# Fitting a minibinder to an Entamoeba rhodanese domain

The patch this binder covers is part helix and part loop. The helices present valine and methionine among basic side chains, while the loops offer serines, glutamines, more arginines and exposed backbone. This surface belongs to a rhodanese domain-containing protein from Entamoeba, and our 65-residue minibinder meets it with its first and third helices.

Target sequence: MDIEVDYINDEQLIQLMKDEKIKLQIFDVRSSDVGTCVIHGAINYRVTELMKKIPQILEKYHNYNYIVVHCMRSQQRGPKCARALKEAFITSKYFSTSNVSIVILAGGFSNFFNKHFQEEDLFDSIE

Starting binder: SEFQRLVDEFMDEEDKRAYKRFLKRAKARIPREGRPFTDASLEEEFEKFGDILDEAKYRENNGLQ

All structures and binding effects here are computed, and it would take experiments to confirm them. Each candidate makes an edit to the template, meaning the best design so far. Edited residues always belong to the binder.

## 1. D51E

Problem: D51, on helix 3, hydrogen-bonds to the target's S31–D33 loop and forms a salt bridge with its R77. Would D51E tighten or loosen the grip?

Solution: Tighten it greatly, the prediction says, and D51E joins the template. E51 still hydrogen-bonds to target S31 and S32 and now rests against S32, though it touches R77 without the salt bridge. The extra methylene may let the acid sit more comfortably against the loop.

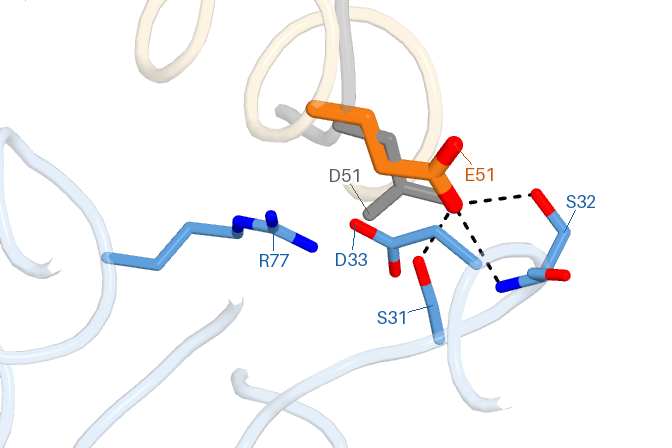
D51E with target S31, S32, D33 and R77, showing the old side chain in gray, the new in orange and the target's residues in blue. Only one of the repeated predictions is pictured each time, with dashes for its possible hydrogen bonds; the description keeps to bonds found in a majority of the models.

## 2. D54E

Problem: D54, on helix 3, pairs with target R77 and hydrogen-bonds to the backbone of R73, Q75 and Q76. Is D54E better, worse or the same as the template?

Solution: Worse in predicted binding. E54 keeps the salt bridge and reaches target C71, but trades the backbone bond at R73 for S74. The longer acid may fit this loop less neatly in this template.

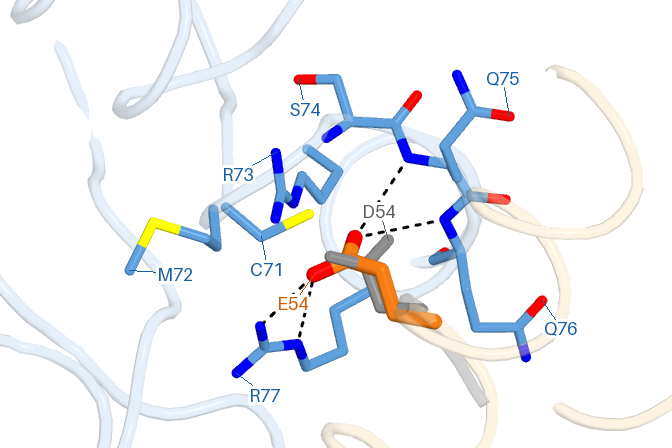
D54E beside target residues C71 through R77.

## 3. P31A

Problem: P31, on helix 2, makes no lasting contact with the target. If P31A were made, would binding suffer?

Solution: No, predicted binding improves, and the edit is kept. A31 also stays off the target, while binder E51 gains a hydrogen bond to the target's D33 backbone. Proline disrupts helices, so alanine plausibly steadies the fold.

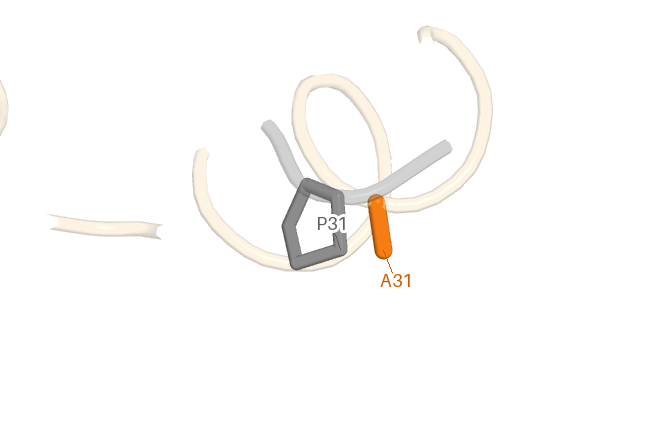
P31A, with no target residue near enough to draw.

## 4. E9Y

Problem: E9, on helix 1, lies near the target's similarly charged E87. Does E9Y enhance binding?

Solution: No, modelled binding drops sharply. Y9 hydrogen-bonds to target E87 and touches M51 and A84, but among other shifts, binder E43 loses its salt bridge to target R46, and binder F10 its backbone bond to Q76. Accommodating the ring may unsettle the wider interface.

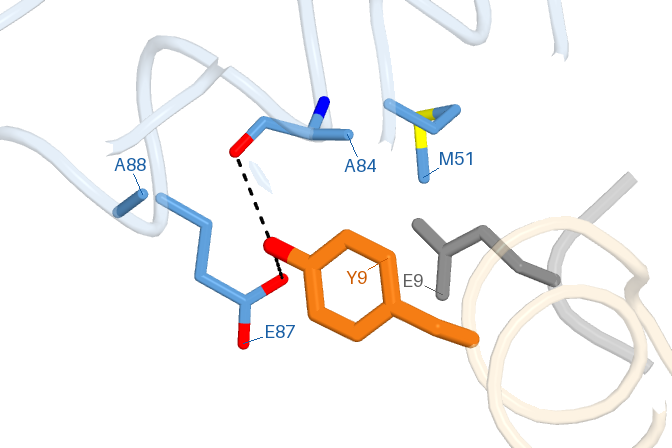
E9Y with target M51, A84, E87 and A88.

## 5. Y58E

Problem: Y58, on helix 3, leans against target R73 and Q75. Would Y58E strengthen or weaken the hold?

Solution: Weaken it severely, by prediction, leaving no reliable placement for the binder. An acid could in principle pair with arginine, but it probably cannot replace the ring's broad surface.

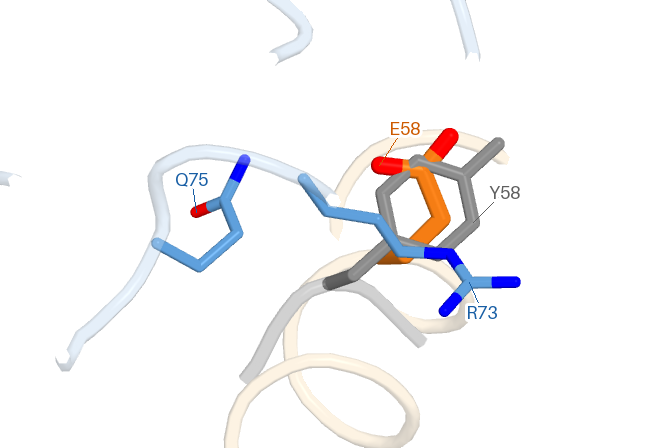
Y58E with target R73 and Q75.

## 6. F3M

Problem: F3, on helix 1, has no consistent partner on the target. Is F3M better, worse or the same for binding?

Solution: Better, as computed, so it enters the template alongside D51E and P31A. M3 only grazes target T48, and binder D54 stops packing against target Q76. These small changes do not explain the gain.

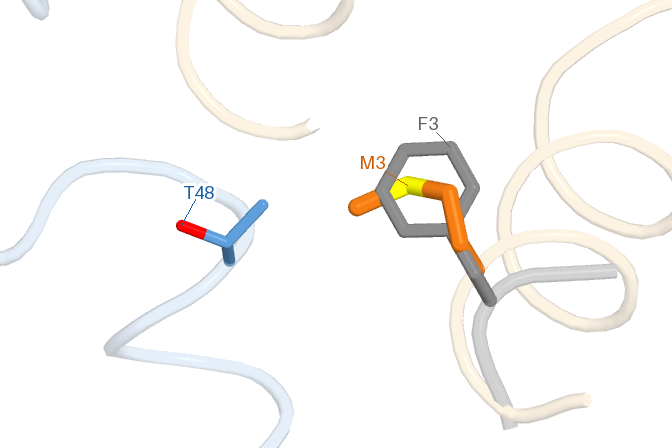
F3M near target T48.

## 7. E51Y

Problem: E51 hydrogen-bonds to the target's S31–D33 loop and lies against its R77. Would binding suffer with E51Y?

Solution: Yes, it is predicted to suffer badly, and no convincing complex emerges. Tyrosine is probably too bulky here, and lacks the carboxylate with which both aspartate and glutamate engage the loop.

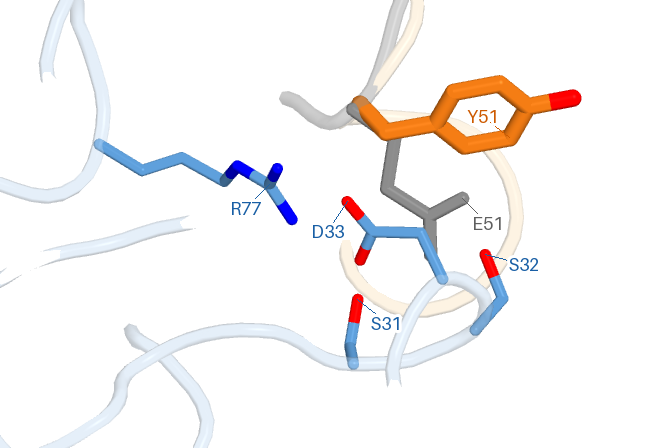
E51Y with target S31, S32, D33 and R77.

## 8. E47Q

Problem: E47, on helix 3, forms a salt bridge with target R46 and hydrogen-bonds to T48 and the backbone of V47 and T48. Does E47Q enhance binding?

Solution: No, it greatly reduces predicted binding, and the binder's position becomes uncertain. Glutamine is nearly the same size but neutral, which suggests that the site depends on the charged carboxylate.

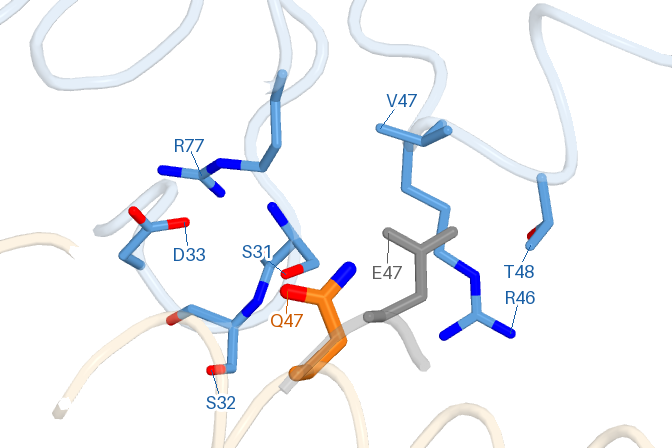
E47Q overlaid on the template's pose, with target residues including S31, R46, V47 and T48.

## 9. D54E

Problem: In a template that now includes P31A and F3M, D54 still engages target R77 and the neighboring loop backbone. Would D54E tighten or loosen this grip?

Solution: Likely neither: computed binding is about level, and the template stays. E54 keeps the salt bridge and bonds to the backbone of target M72, R73, S74 and R77. Set against candidate 2, this suggests that the longer acid's cost depends on the surrounding design.

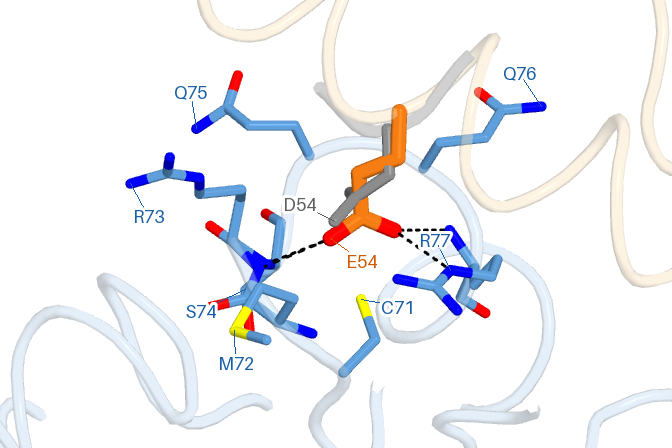
D54E with the target's C71–R77 stretch.

## 10. F46L

Problem: F46, on helix 3, covers target V47 and T48. How does F46L compare with the template: better, worse or the same?

Solution: Far worse, according to the prediction. L46 touches T48 but misses V47, and binder F10 loses contact with target C81. New polar contacts elsewhere apparently cannot make up for the reduced hydrophobic packing.

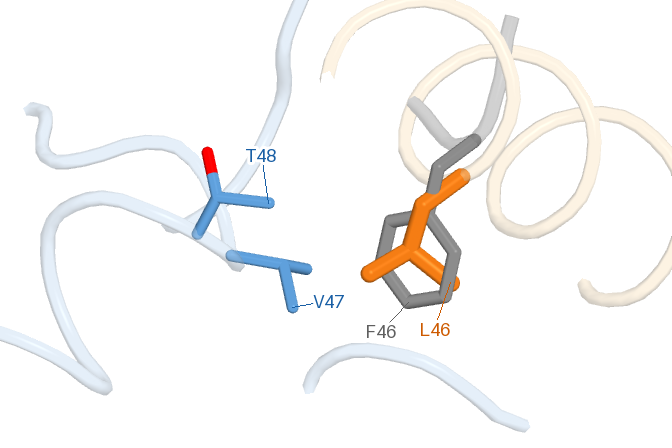
F46L with target V47 and T48.

## 11. E47R

Problem: E47 nestles against target S31, V47 and T48 while pairing with R46. If E47R were made, would binding suffer?

Solution: Yes, heavily in the model, which finds no dependable bound arrangement. Arginine likely repels target R46, and its side chain cannot accept the backbone's hydrogen bonds.

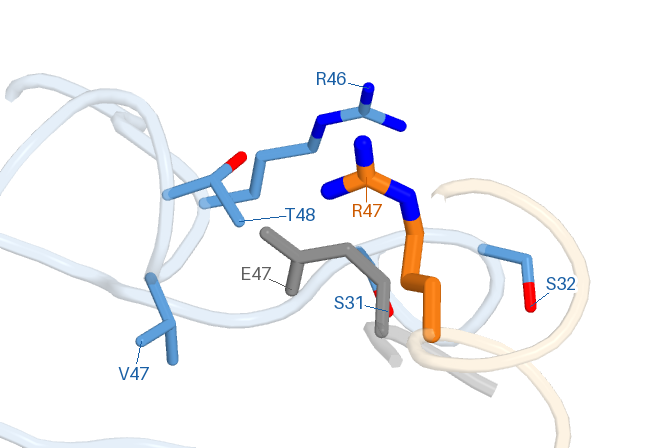
E47R overlaid on the template's pose, with target S31, S32, R46, V47 and T48.

## 12. Y58T

Problem: In the current template, Y58 rests on target R73. Does Y58T improve binding?

Solution: No, expected binding falls steeply, and the docking is unresolved. Threonine retains a hydroxyl, but probably offers too little reach and surface to stand in for the ring.

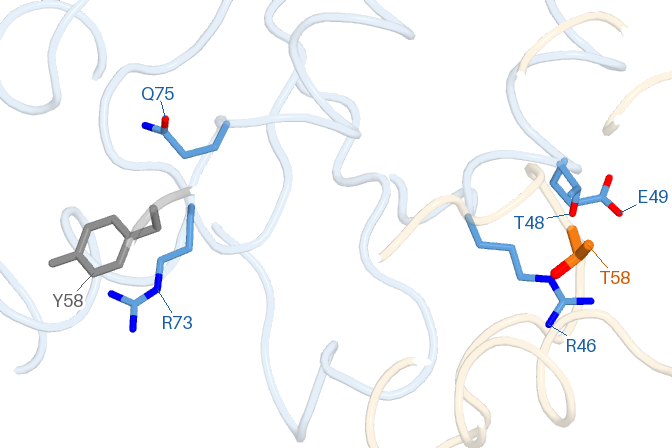
Y58T overlaid on the template's pose, with target residues including R73 and Q75.

## 13. D54R

Problem: D54 pairs with target R77 and bonds to the backbone of R73, Q75 and Q76. Would D54R tighten or loosen the hold?

Solution: Loosen it drastically, the calculation suggests, with no trustworthy complex to inspect. A long, positive side chain probably crowds the loop and repels R77, with which either acid can pair.

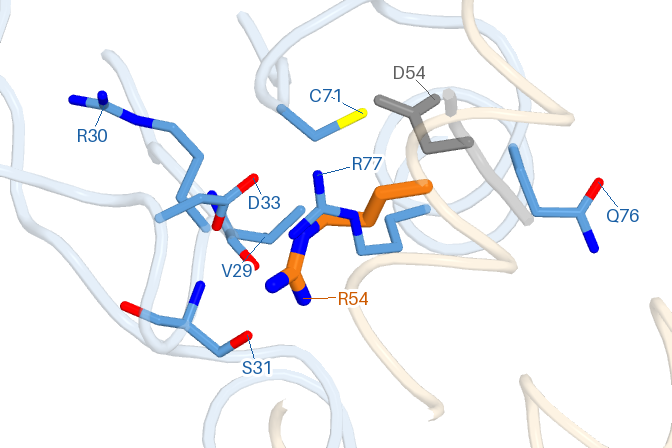
D54R overlaid on the template's pose, with target residues including D33, C71, Q76 and R77.

## 14. Y58A

Problem: Y58 lies along target R73. Is Y58A better, worse or the same as the template?

Solution: Much worse in modelled binding. A58 still touches R73, but binder F10 loses contacts with target Q76 and C81, and binder E55 ends up near the target's acidic D33. As with glutamate and threonine, the missing ring is the likely cause.

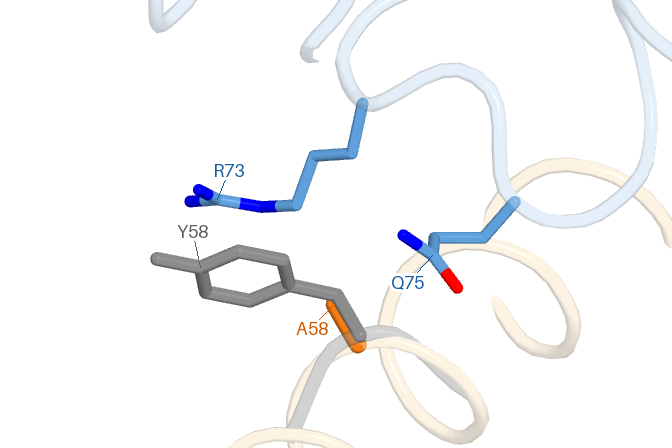
Y58A with target R73 and Q75.

## 15. L53F

Problem: L53, on helix 3, sits against target Q76. Would L53F hurt binding?

Solution: Yes, the predicted loss is large, and the binder cannot be placed with confidence. The larger, rigid ring may not fit the space leucine occupies.

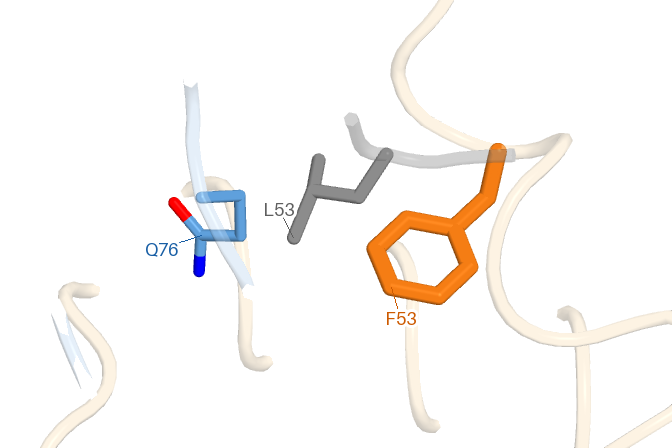
L53F overlaid on the template's pose, beside target Q76.

## 16. R5A

Problem: R5, on helix 1, has no persistent contact with the target. Does R5A enhance binding?

Solution: No, predicted binding is essentially unaltered, and the template keeps R5. A5 finds no target partner either, so this position probably contributes little.

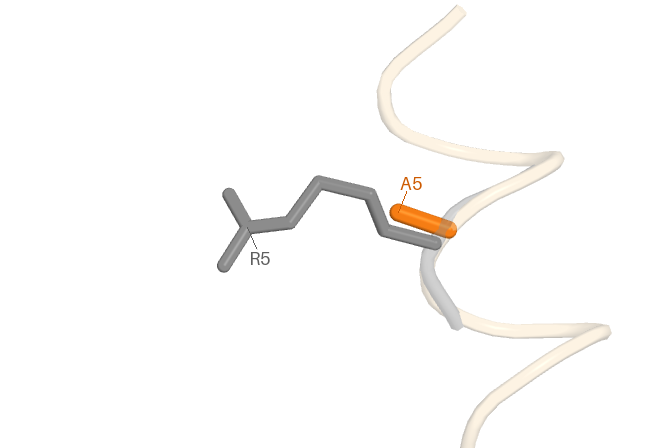
R5A, with no target residue within drawing range.

## What this target wants

The best design is F3M+P31A+D51E. It is predicted to bind far better than the start, through a confidently modelled interface.

Final binder: SEMQRLVDEFMDEEDKRAYKRFLKRAKARIAREGRPFTDASLEEEFEKFGEILDEAKYRENNGLQ

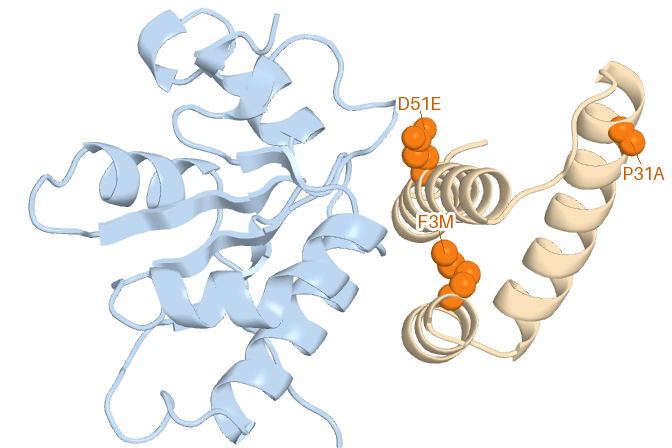
The final complex, with the target in pale blue, the binder in pale orange and the F3M+P31A+D51E side chains as orange spheres.

The predictions favor a row of acids on helix 3: E47 for target R46 and the V47–T48 backbone, E51 for the target's S31–D33 loop, and D54 for target R77 and the loop before it. Length matters too. Glutamate is strongly preferred to aspartate at binder position 51, but at best matches it at 54.

They also favor aromatic rings at binder F46, over target V47 and T48, and at Y58, against target R73. Binder F10 covers target V47, M51, K80 and C81, although no candidate tests it. Outside the main contacts, alanine is preferred to proline at binder position 31, and methionine to phenylalanine at 3.

The predictions argue against neutralizing binder E47, reversing the charge at 47 or 54, removing the rings at 46 or 58, and introducing bulky rings at 9, 51 or 53.